The target is the large ribosomal subunit protein eL31 from a Thermoproteota archaeon.

Target sequence: MSVVAKIVREFVFRIGTTVRVKYPRKKRAARTAKLIKERVKRHMKLDEAVKVIMHPELNALIWSRGAENPPRTIKVRAEYDEEEGLVKILPAH

Starting minibinder sequence: SIEERYIIRFSEVFDEFPDNDGDDAAKYASRLQAVYIQAKNAGVSSSMLMTFGMLIGRVMKLAAEQAADDDDDEDQ

All structures and outcomes described here are computed rather than measured, with each design assessed at its predicted binding interface.

## Trial 1: F17M+T51I+Q66N

F17M+T51I+Q66N is a better predicted binder than the starting design. In the binder's first helix, M17 rests against target W63, whereas F17 has no lasting contact. In its third helix, I51 keeps threonine's contact with target P56, and N66 just reaches target K26. More nonpolar contact around the tryptophan and proline may explain the gain, although no substitution is isolated. All three are carried forward, and this design becomes the reference.

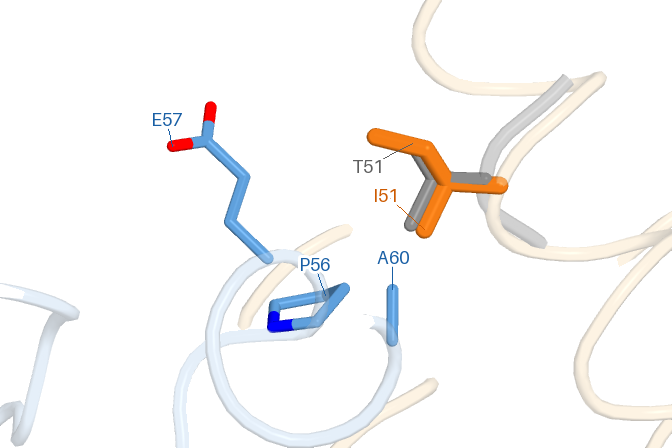
T51I beside target P56, E57 and A60, with the old side chain in gray, the new one in orange and target residues in blue. In every panel, a dashed line is a polar contact in that particular model; some don't hold up in repeat predictions, and the text doesn't count them.

## Trial 2: D69F

With D69F, the design is a comparable predicted binder to the reference. Binder D69, in the third helix, forms a salt bridge with target K26, while phenylalanine finds no stable partner. The bridge therefore seems dispensable. The reference keeps D69.

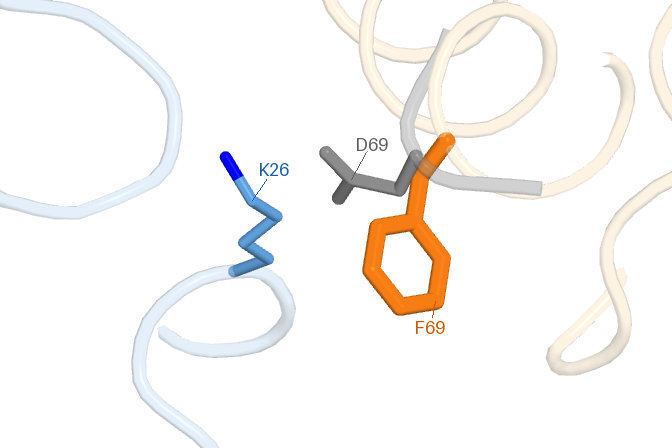
D69F and target K26.

## Trial 3: R58A

R58A leaves predicted binding essentially unchanged. From the third helix, binder R58 hydrogen bonds to the backbone of target W63 and S64 and lies against W63 and G66. Alanine retains only contact with W63, while binder M54 newly meets target S64. The arginine's bonds may add little, or the new contact may compensate. The substitution is not retained.

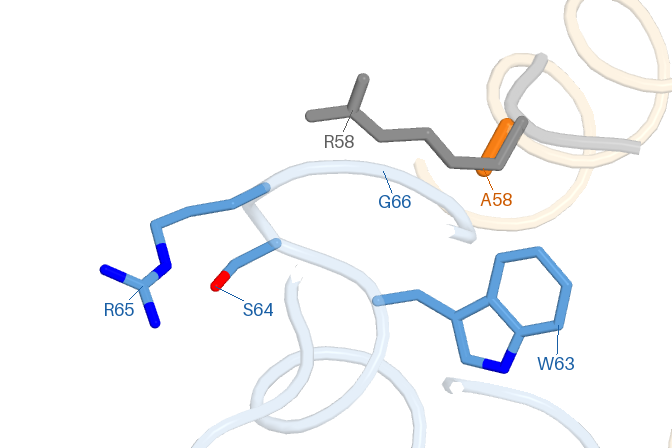
R58A with target W63, S64, R65 and G66.

## Trial 4: F14W+M17E+F52E

The variant F14W+M17E+F52E is a poorer predicted binder than the reference. In the first helix, binder W14 preserves phenylalanine's contacts with target N59 and W63 and adds a hydrogen bond to N59. However, E17 loses methionine's contact with target W63, and E52 only grazes target P56, which F52 rests against. Placing charges beside these nonpolar rings is a plausible cause, though the individual effects are unresolved. The reference stands.

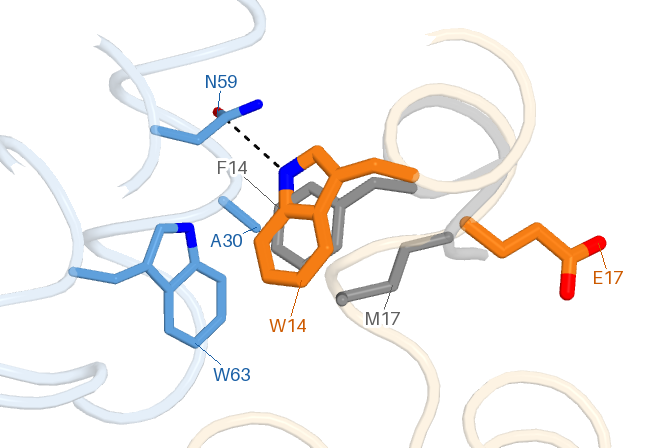
F14W and M17E near target A30, N59 and W63.

## Trial 5: I8Y+D15F+N20Q

Combining I8Y+D15F+N20Q gives a much poorer predicted binder. All three sites lie in the first helix. Binder F15 touches target A33 and M54 but cannot form the aspartate's salt bridge with K37. Binder Y8 keeps target I53 while exchanging L86 for K88, and binder S11 loses contact with I53. Binder Q20 reaches target A30 and W63, where N20 only brushed K27. The new contacts may fail to offset the lost charge pair and an altered fit against the target's strands. None is kept.

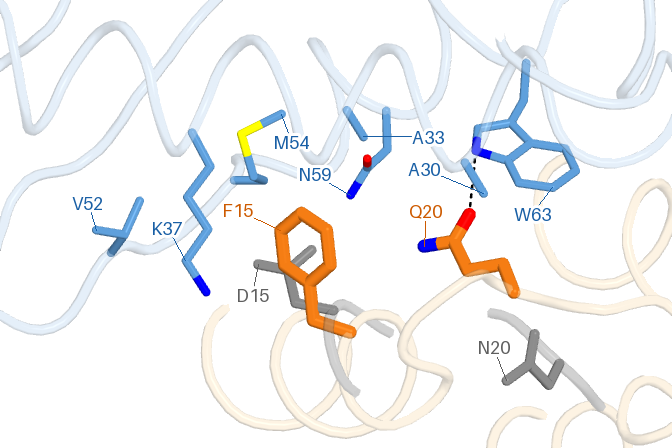
D15F and N20Q among target A30, A33, K37, M54, N59 and W63.

## Trial 6: F52I

F52I is neither a better nor a poorer predicted binder. Isoleucine at this third-helix position makes only marginal contact with target P56, and the salt bridge between binder D19 and target K34 disappears. Neither interaction appears essential, perhaps because other binder residues also surround P56. F52 remains in the reference.

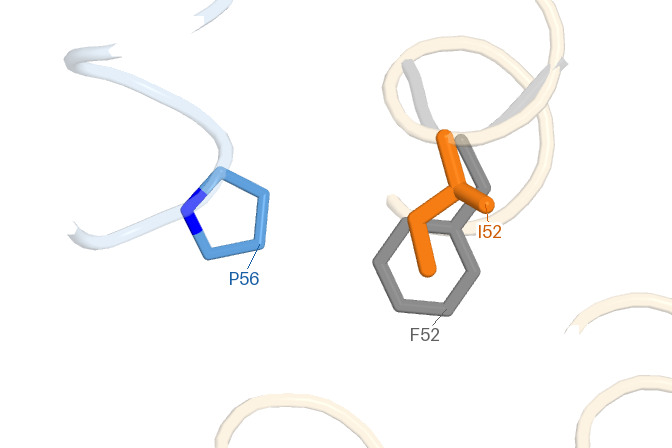
F52I next to target P56.

## Trial 7: I7F+D15L+D19Y

I7F+D15L+D19Y yields a much poorer predicted binder. No reliable bound arrangement emerges, so only the old contacts can be described. Binder I7 sits against target H55 and P56, D15 pairs with K37, and D19 pairs with R31 and K34. Removing acidic partners for this basic target helix could be responsible, as could crowding by F7. The variant is discarded.

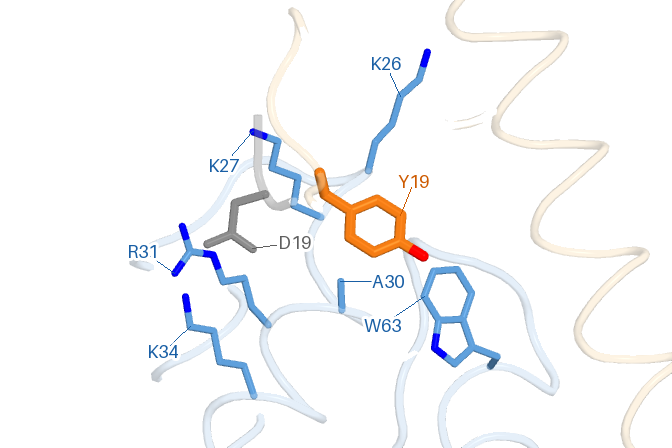
D19Y, with the variant laid onto the earlier design's pose, near target K27, A30, R31 and K34.

## Trial 8: S11Y+D15L+M48F

Relative to the reference, S11Y+D15L+M48F is a much poorer predicted binder. Its placement on the target is also uncertain. In the reference, the small binder S11 lies against target I53 and hydrogen bonds to the backbone of target M54, a space that tyrosine may overfill. Binder M48 touches target P56. D15L recurs from trial 7, making the loss of the bridge to target K37 a shared suspect without proving it the cause. The reference is unchanged.

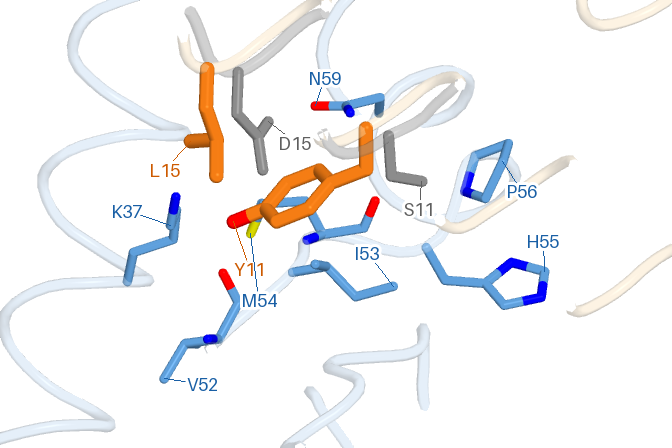
D15L and S11Y, with the variant laid onto the earlier design's pose, beside target K37, I53, M54 and P56.

## Trial 9: S11L+M17W+R58E

The substitutions S11L+M17W+R58E produce a much poorer predicted binder. Binder L11 touches target I53 and P56 but lacks serine's backbone bond. Nearby, binder I7 loses target H55, and I8 loses I53 and L86, suggesting that the larger residue displaces the first helix. Binder W17 gives up target W63 for a faint contact with A30, and E58 keeps W63 without arginine's hydrogen bonds. Trial 3 tolerates losing those bonds, which points toward positions 11 and 17, although the new negative charge may also matter. None is adopted.

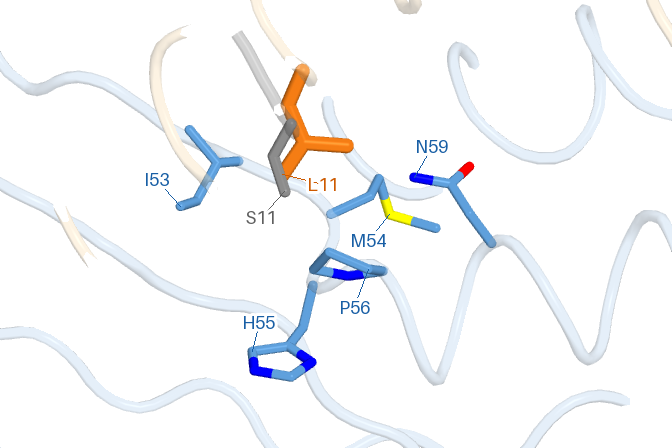
S11L facing target I53, M54, H55, P56 and N59.

## Trial 10: E4L

E4L makes an equivalent predicted binder. Near the start of the first helix, binder E4 forms a salt bridge with target K88, which leucine scarcely reaches. Binder D19 also loses its bridge to target K34. These pairs seem to contribute little, as is common for charges exposed to water. The reference retains E4.

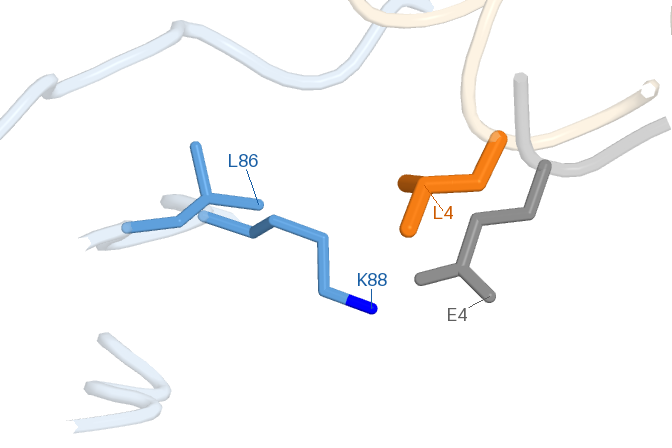
E4L with target L86 and K88.

## Trial 11: P18N

P18N is a better predicted binder than the reference. Binder P18, late in the first helix, has no persistent target contact in the reference. Asparagine fits against target A30 and A33 and hydrogen bonds to N59 and W63, linking two target helices. Binder D19 shifts its salt bridge from target K34 to K37 and gains a backbone hydrogen bond with K34, while D21 gains a bridge to R31. The compact amide probably suits this site because it supplies polar groups that proline lacks, and removing proline may also relax the helix. This design becomes the reference.

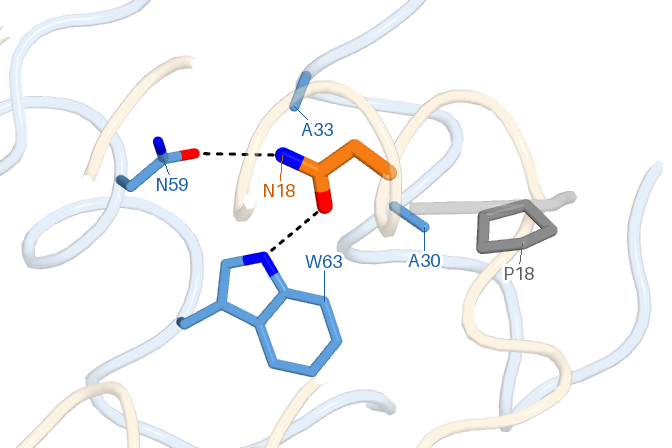
P18N, with the old binder laid onto the new pose, among target A30, A33, N59 and W63.

## Trial 12: R58Q

Predicted binding holds level with R58Q. Binder Q58 keeps contact with target W63 and the hydrogen bond to the S64 backbone, but loses arginine's bond to W63 and its reach to R65 and G66. Together with R58A, this suggests that the position needs neither length nor positive charge. R58 stays.

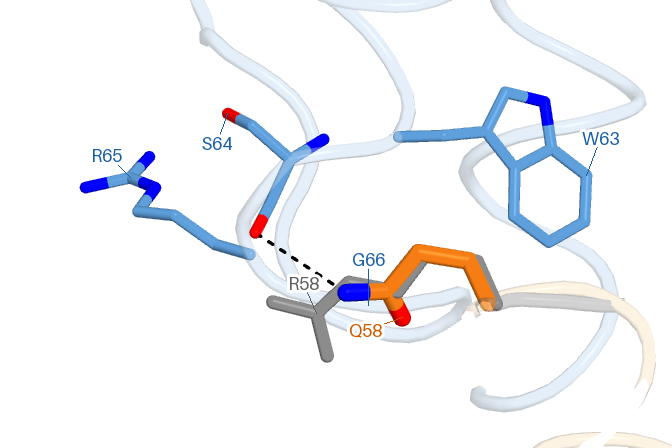
R58Q alongside target W63, S64, R65 and G66.

## Trial 13: I8V+L62K+E65A

I8V+L62K+E65A is about as good a predicted binder as the reference. The shorter binder V8 keeps target I53 but loses L86. In the third helix, K62 trades leucine's contact with target W63 for a hydrogen bond to the K26 backbone, and binder L55 also loses W63. A65 removes a negative charge close to target E68. Gains and losses may cancel, or each may be small. These substitutions are not carried forward.

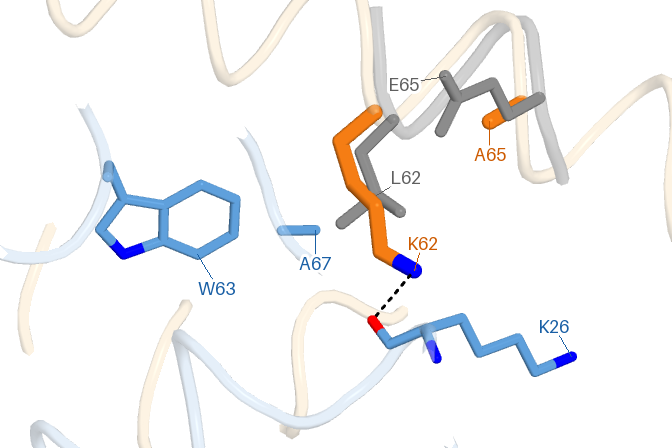
L62K and E65A near target K26, W63 and A67.

## Trial 14: D15H+M54Q+E65D

With D15H+M54Q+E65D, the design is a poorer predicted binder. Binder H15 touches target K37, I53 and M54 and preserves the bond to the M54 backbone, but the salt bridge to K37 is lost, as is that from binder D19. In the third helix, Q54 loses methionine's contacts with target A60 and S64, while D65 forms a backbone hydrogen bond with target K26. Leaving K37 without its acidic partners or losing the nonpolar contact at binder position 54 could each account for the decline. The reference stands.

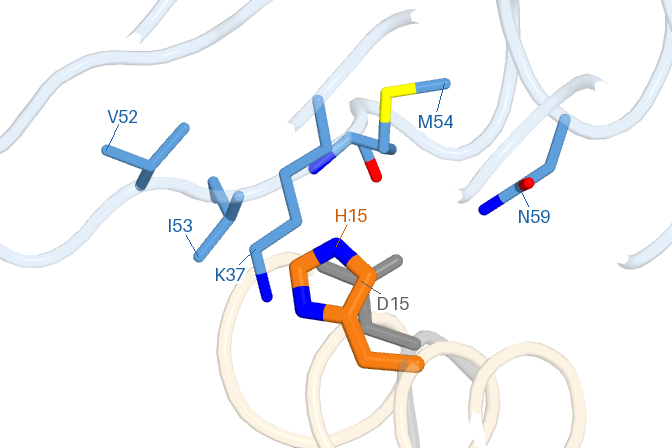
D15H beside target K37, I53 and M54.

## Trial 15: M54F

The M54F variant is a similar predicted binder to the reference. Phenylalanine covers target A60 and S64 as methionine does, although binder L55 loses target W63 and R58 loses R65. This shallow-looking contact seems to accept either hydrophobic side chain, with no benefit from the ring. The binder keeps M54.

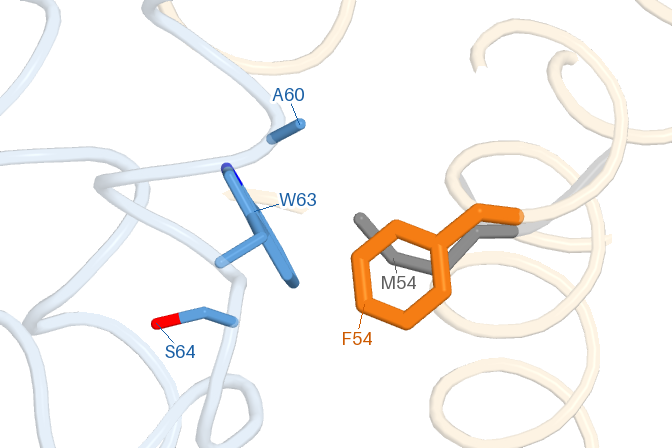
M54F against target A60, W63 and S64.

## Trial 16: E4L+E12K+D21Y

E4L+E12K+D21Y gives a poorer predicted binder. Binder L4 again gives up the bridge to target K88, and K12 replaces a salt bridge to target K51 with a like-charge pairing. In the loop after the first helix, Y21 touches target K27, R31 and K34, but hydrogen bonds replace the aspartate's bridges to R31 and K34. Binder I8 also loses target I53. Since E4L alone is neutral in trial 10, the lost charge complementarity at positions 12 and 21 is the likelier cause. None is retained.

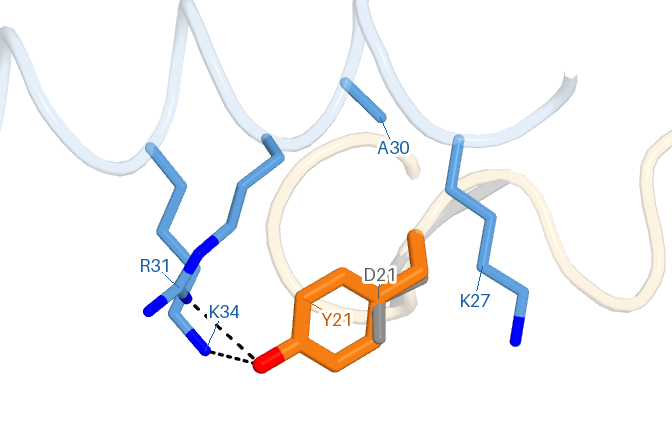
D21Y with target K27, A30, R31 and K34.

## Trial 17: E65D

On its own, E65D leaves the design an equivalent predicted binder. Binder E65 lies near the similarly charged target E68, whereas the shorter aspartate only brushes target K26. That repulsion thus seems minor, and the decline in trial 14 more probably arises from D15H, M54Q or both. E65 is kept.

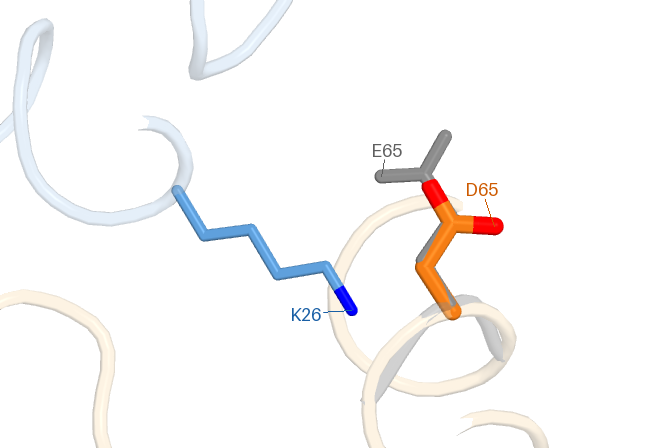
E65D and target K26.

## The final design and the target's preferences

The best design overall comes from trial 11. It carries F17M+P18N+T51I+Q66N and is a much better predicted binder than the starting design, with a confidently modelled interface.

Final sequence: SIEERYIIRFSEVFDEMNDNDGDDAAKYASRLQAVYIQAKNAGVSSSMLMIFGMLIGRVMKLAAENAADDDDDEDQ

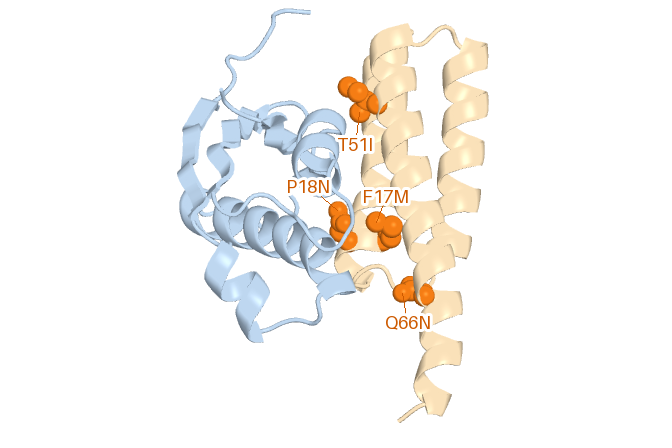
The final complex, with the target in pale blue, the binder in pale orange and side chains that differ from the start as orange spheres.

The predictions favor a binder whose first and third helices present nonpolar side chains to target I53, P56 and W63. Binder I7, I8, F14, M17, M48, I51 and L55 supply much of this surface, and position 54 accepts methionine or phenylalanine. Asparagine at position 18, bonding to target N59 and W63, is the only substitution shown to improve predicted binding by itself. A small hydrogen-bonding residue appears preferable at position 11, against the target's strand.

Acidic residues are favored at binder positions 12, 15, 19 and 21, facing target K51, K37, R31 and K34. Every variant that replaces D15 is a poorer predicted binder, although each also carries other substitutions. Binder positions 4, 52, 58, 65 and 69 tolerate the single changes tried. The combined trials argue, less directly, against bulk at position 11, glutamate or tryptophan at 17, positive charge facing target K51, and exchanging the first helix's aspartates for hydrophobic side chains.